# Side-chain substitutions in a minibinder against a Terriglobus albidus ATPase

The site on this ATPase from Terriglobus albidus mixes aromatic and aliphatic side chains with histidines, carboxylates and arginines. A binder has to cover the nonpolar surface while giving the neighboring polar groups either a partner or access to water. All structures and binding effects described here are predicted by computation and have not been measured.

Target sequence, possibly a single domain of the protein: MMHHAMAQTSTAAVQEGNAHVVNTFRFEIAAPMAQVAPLFAPEAERRWAGEHWNPVFAYPQPGSDVQGAVWTIRHGDVDSVWVNTLFDVAGGRMQYVAVVGTQFTMTVDVRVTALQDRRTAVEVTYARTALDRGVNQRVIELGRHDRESGPEWQHGIETALGLQQK

Starting binder, 78 residues in three helices and a short tail: SAEEFLRQLRRILRRARAVRRDHRRNGGDIEEARQQLRPLLRELDRVKARAKAEGLYNDALDSAYLDVYFLIYGFFKF

A model of the two together, with the target as the first chain:
Amino acid sequence: MMHHAMAQTSTAAVQEGNAHVVNTFRFEIAAPMAQVAPLFAPEAERRWAGEHWNPVFAYPQPGSDVQGAVWTIRHGDVDSVWVNTLFDVAGGRMQYVAVVGTQFTMTVDVRVTALQDRRTAVEVTYARTALDRGVNQRVIELGRHDRESGPEWQHGIETALGLQQK
Amino acid sequence: SAEEFLRQLRRILRRARAVRRDHRRNGGDIEEARQQLRPLLRELDRVKARAKAEGLYNDALDSAYLDVYFLIYGFFKF
């Protein structure tokens, strides 16, 4: 049990019909909010979200992190279409919504809060909704991954900011 | 045949599940899991492409493909 720097909140309601799962995870970054908050956006995430985050912008062109940006990500034959529905860096609120093929939708909601000693608290809520009952188990399983994502997000961001993890 | 492609997809699924088990059991580095999953993802795409080229890609193969794809996707996606 090496890194438990997070509190997790989960809503495990499998309703009759299409699955809808909501999971929240939290972590801290040893950097001021002004450096951390802008990282939760499609272009900025290229620095830390990994090799499969390759947004192709429909708006704006050239691509930039603005509210209302629209991009696609392709991984194999599955496309996702994303919208940057809320981009309020000064207020510490960022949100993106995606439709992943014909499988499910997702919402990524990020709240950041300035802490003492030049630290930032990050809270991320993933909501996924199956678009078909045959996809329910995939959505439930992805929700399990979502719940455990805090250490990975923290590590990616720390690496991108040049912060050393002991 | 379509059955041969389905067997190939099931073999990829078993290998991907083994990587996931290993990662969960050992509290492992996610990048180690990703390194093992990348070739499986490439193999998955090749199997689908060949099945399509032979005119054998069907709903059963598509379902098997998506099961593998979303298992692997869980390790790479935000």

Each step alters the working design, meaning the best binder found up to that point. Substitutions always refer to the binder.

## Helix 3 and the middle of the site

Step 1 makes G74H in helix 3, where the glycine only grazes target L142 and H145. The variant is predicted to bind better and becomes the working design. H74 rests against both residues and hydrogen bonds to target D146, so the imidazole probably fills a gap while offering the carboxylate a partner. Elsewhere, binder R20 and H23 gain hydrogen bonds to target H145 and E152, respectively, while binder R24 and R34 lose their salt bridges to target E141 and E152.

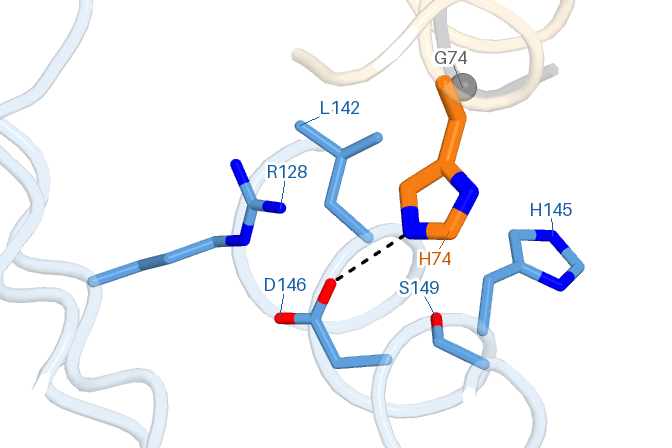
G74H near target L142, H145 and D146, with the old side chain gray, the new one orange and target residues blue. Only one of the repeated predictions is pictured each time, with dashes for its possible hydrogen bonds; only those that persist from model to model count as bonds in the text.

Step 2 combines F70Y and Y73S. F70 lies against target V78, V100, Q103, F104, R138 and L142, while Y73 contacts target H52 and H75 and hydrogen bonds to the backbone of target G76. The pair is strongly disfavored by the calculation and is dropped. No reliable bound arrangement emerges. A hydroxyl in largely nonpolar surroundings at position 70, or the missing ring at 73, could be responsible.

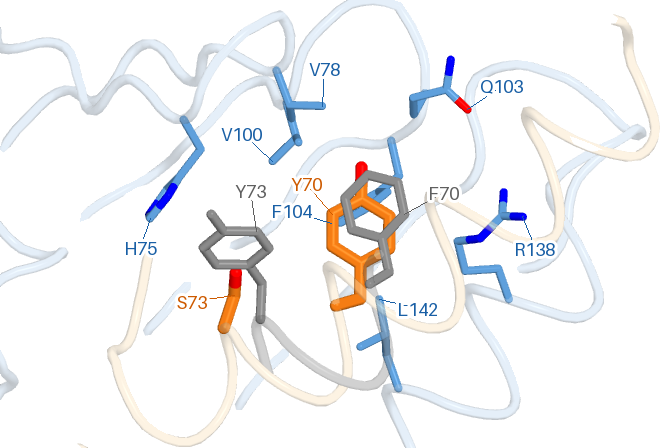
F70Y and Y73S with target H75, V78, V100, F104 and L142.

## The charged rim

Step 3 introduces R24L in helix 1 and D67K in helix 3. R24 forms a salt bridge with target E148, and D67 with target R138. By the model, this variant is far less likely to bind, so the working design stands. Its placement is uncertain, but neither ion pair can survive, and the lysine may repel the target arginine.

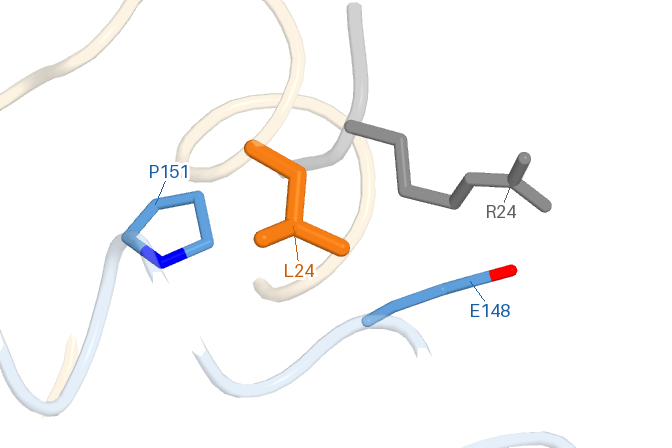
R24L beside target E148 and P151.

Step 4 alters helix 2 with R34A and R38W. R34 hydrogen bonds to the backbone of target A49, and R38 pairs with target E51. The substitutions are predicted to destabilize the complex greatly and are discarded. The new contacts cannot be assigned, though losing polar anchors on this edge of the site is a plausible cause.

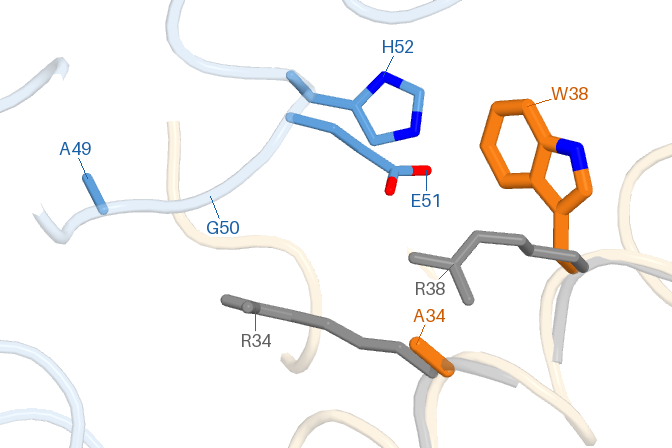
R34A and R38W, laid onto the earlier design's pose, near target A49, G50, E51 and H52.

Step 5 makes L66V and D67G. L66 lightly brushes target V78, Q103 and R138, and D67 holds its salt bridge to target R138. The variant is predicted to bind far worse and is set aside. The model finds no dependable way to dock it. Glycine removes the charge, and both new residues are poorer helix formers, which may loosen helix 3.

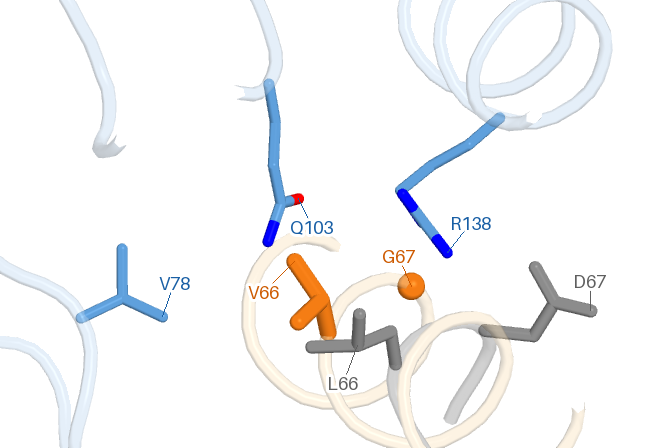
L66V and D67G with target V78, Q103 and R138.

Step 6 pairs K48D in helix 2 with L66F. K48 forms a salt bridge with target D77, while L66 makes the same light contacts as before. The calculation heavily disfavors the combination, and neither change is kept. With the bound geometry unresolved, repulsion between aspartates and crowding by the phenyl ring both remain possible explanations.

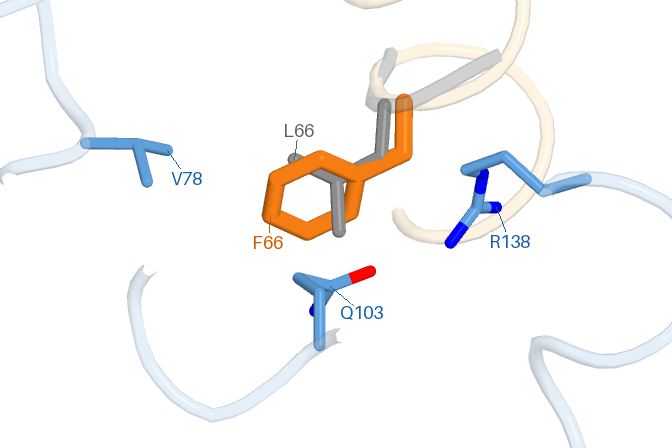
L66F, laid onto the earlier design's pose, near target V78, Q103 and R138.

## Along helix 3 and its neighbors

Step 7 introduces S63Q and F75Y. S63 has a backbone hydrogen bond with target R138, and F75 scarcely reaches target E152. Binding is much less likely by the model, and the working design is unchanged. The variant has no trustworthy placement, and the modest original contacts do not explain so large an effect.

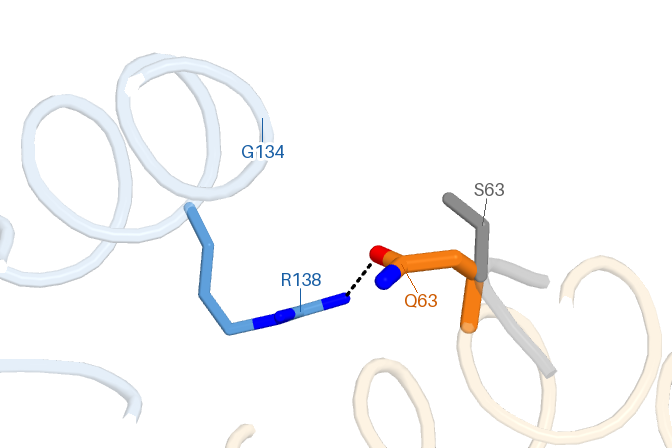
S63Q beside target G134 and R138.

Step 8 combines I30S in helix 2 with D67Y. I30 leans on target E152, and D67 pairs with target R138. The predicted complex is severely destabilized, so both are dropped. No clear binding mode remains. Lysine, glycine and tyrosine at position 67 all accompany large predicted losses, which suggests that the salt bridge matters, although none is tested alone.

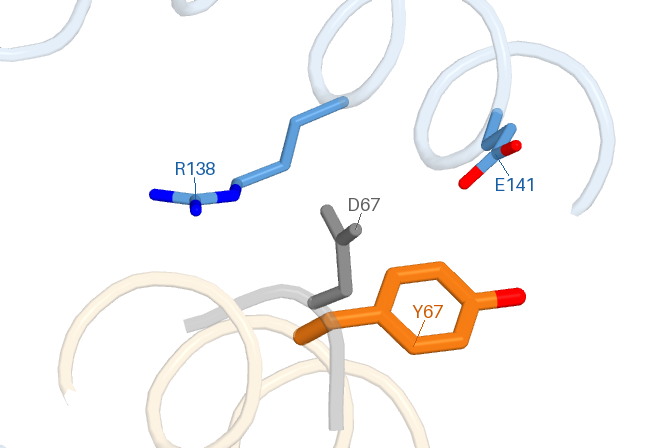
D67Y near target R138 and E141.

Step 9 makes L71P and, in the tail, F78M. L71 rests on target H145, while F78 contacts target H75, V100 and F104 and has a backbone hydrogen bond with target R128. This variant is predicted to bind much worse and is not retained. Its orientation on the target is undetermined. Proline probably distorts helix 3, and methionine may be a poor replacement for the terminal ring.

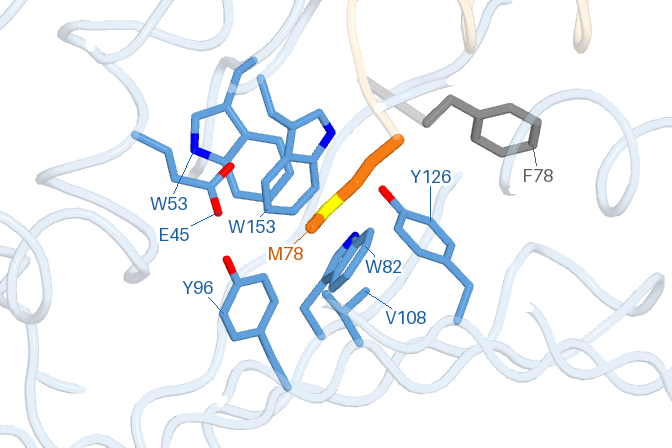
F78M with target W53, W82, Y96, Y126 and W153.

Step 10 introduces E32D in helix 2 and Y69L. E32 has no persistent target contact, whereas Y69 lies along target H75, G76 and V78 and hydrogen bonds to the backbone there. The pair is favored by the calculation and enters the working design. L69 stays against target H75 and V78 without those hydrogen bonds. Binder Y65 now bonds to the backbone of target D77, binder S63 adds a hydrogen bond to target R138, and binder R20 pairs with target E141, while binder L71 loses contact with target H145. A smaller side chain at 69 may let the helix settle, though a contribution from D32 cannot be excluded.

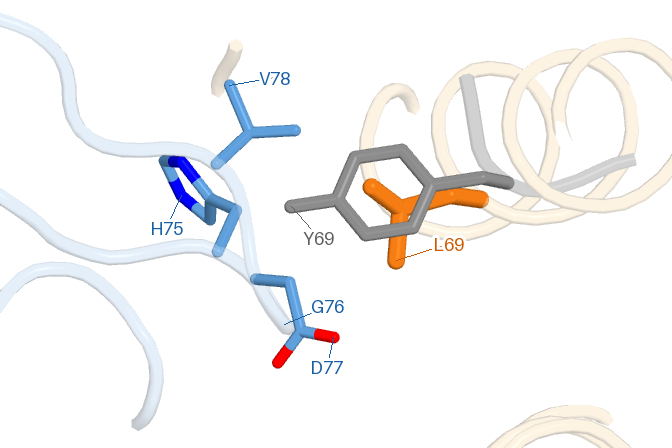
Y69L beside target H75, G76, D77 and V78.

Step 11 combines S63N and F70L. S63 hydrogen bonds to target R138, and F70 covers the patch around target V100, F104 and L142. The variant is more likely to bind, by the model, and both substitutions are carried forward. N63 preserves the bonds to target R138, while L70 only skims target Q103, F104, R138 and L142. Binder R17 takes over the salt bridge to target E141 as binder R20 moves to target E148. The thinner contact at 70 does not itself explain the gain, but a compact nonpolar residue may allow a better fit elsewhere.

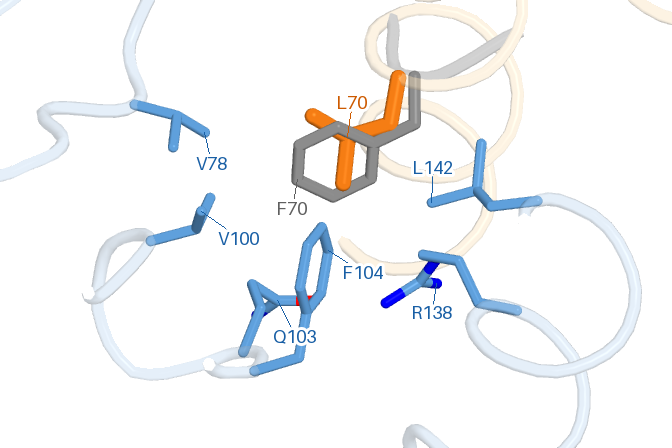
F70L with target V78, V100, Q103, F104, R138 and L142.

## Helix 1 and the tail

Step 12 makes R20Y and K77F. R20 contacts target H145 and pairs with target E148. K77 lies against target W48, A49 and W153 and forms a salt bridge with target E45. Together the substitutions are predicted to stabilize the complex, and they join the working design. Y20 rests on target H145 and hydrogen bonds to it, and F77 contacts target W48, A49, E152 and W153. Binder R24 also gains a salt bridge to target E152. Aromatic rings may suit these histidine and tryptophan surfaces well enough to outweigh the lost ion pairs, but their separate contributions are unknown.

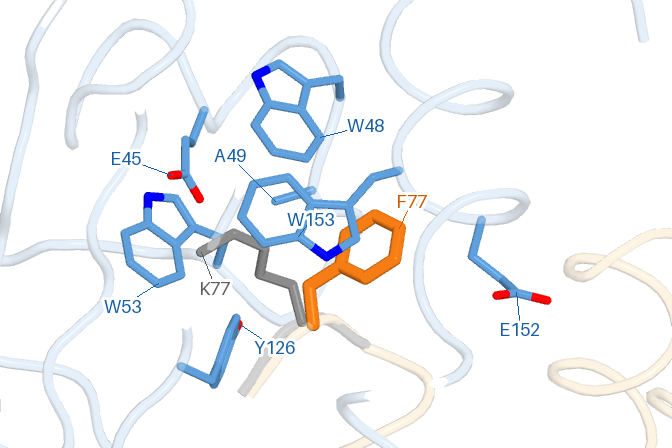
K77F near target E45, W48, A49, E152 and W153.

## The periphery

Step 13 introduces D62R at a helix 3 position with no lasting target contact. Predicted binding is about the same, and D62 stays. The arginine also finds no steady partner, which probably explains why reversing the charge matters so little.

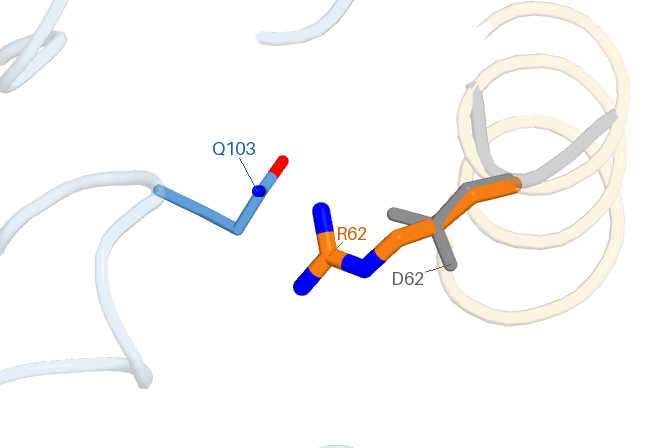
D62R near target Q103.

Step 14 pairs R10E in helix 1 with K52R in helix 2. Neither original residue engages the target consistently. The calculation is essentially indifferent, so the working design is kept. The new side chains likewise stay out of the interface and presumably face solvent.

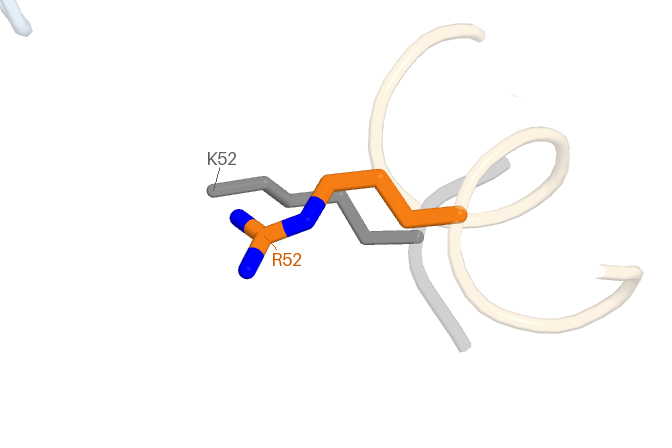
K52R, with no target residue close enough to be drawn.

Step 15 makes H23R in helix 1, where the histidine hydrogen bonds to target E152. The variant is predicted to bind about equally well and is not adopted. R23 forms a salt bridge with target E152, but binder R24 loses its own bridge to that residue. One arginine appears simply to take the other's place.

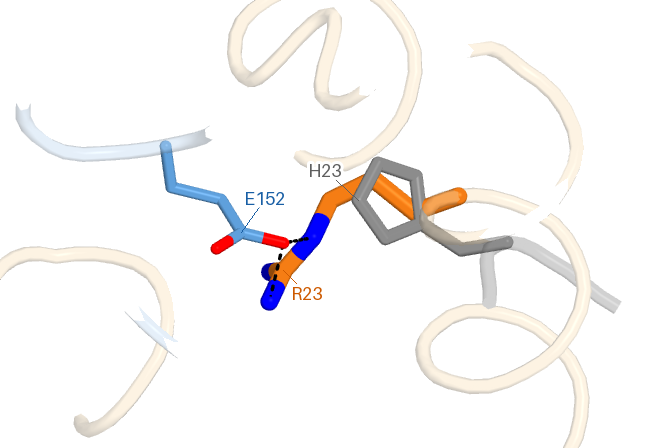
H23R beside target E152.

## The interface as a whole

The best design is the one reached in step 12, carrying R20Y, E32D, S63N, Y69L, F70L, G74H and K77F. It is predicted to bind far better than the starting binder, and its interface is modelled with confidence.

Final binder: SAEEFLRQLRRILRRARAVYRDHRRNGGDIEDARQQLRPLLRELDRVKARAKAEGLYNDALDNAYLDVLLLIYHFFFF

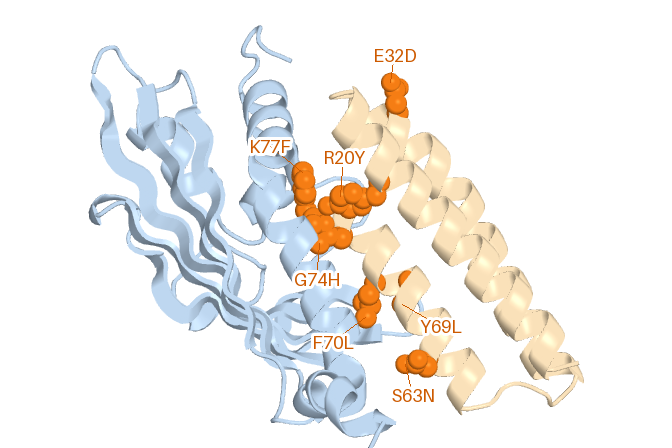
The final complex, with the target pale blue, the binder pale orange and side chains that differ from the start as orange spheres.

The predictions favor an interface carried by helix 3 and the tail. Histidine at binder position 74, touching target L142 and H145 and bonding to target D146, is the only gain traced to a single substitution. Paired changes support leucines at binder positions 69 and 70, a small hydrogen-bonding residue at 63, tyrosine at 20 against target H145, and phenylalanine at 77 against target W48 and W153. The favored designs also keep aromatic rings at binder positions 73 and 78.

Around this center, the predictions favor complementary charge: binder D67 opposite target R138, and binder R17, R24, R38 and K48 opposite target E141, E148, E51 and D77, respectively. They disfavor variants that remove or reverse the charge at 24, 38, 48 or 67, resize L66, or put proline or glycine into helix 3, although each of these cautions rests on paired substitutions. Changes at the outlying binder positions 10, 52 and 62 make little predicted difference.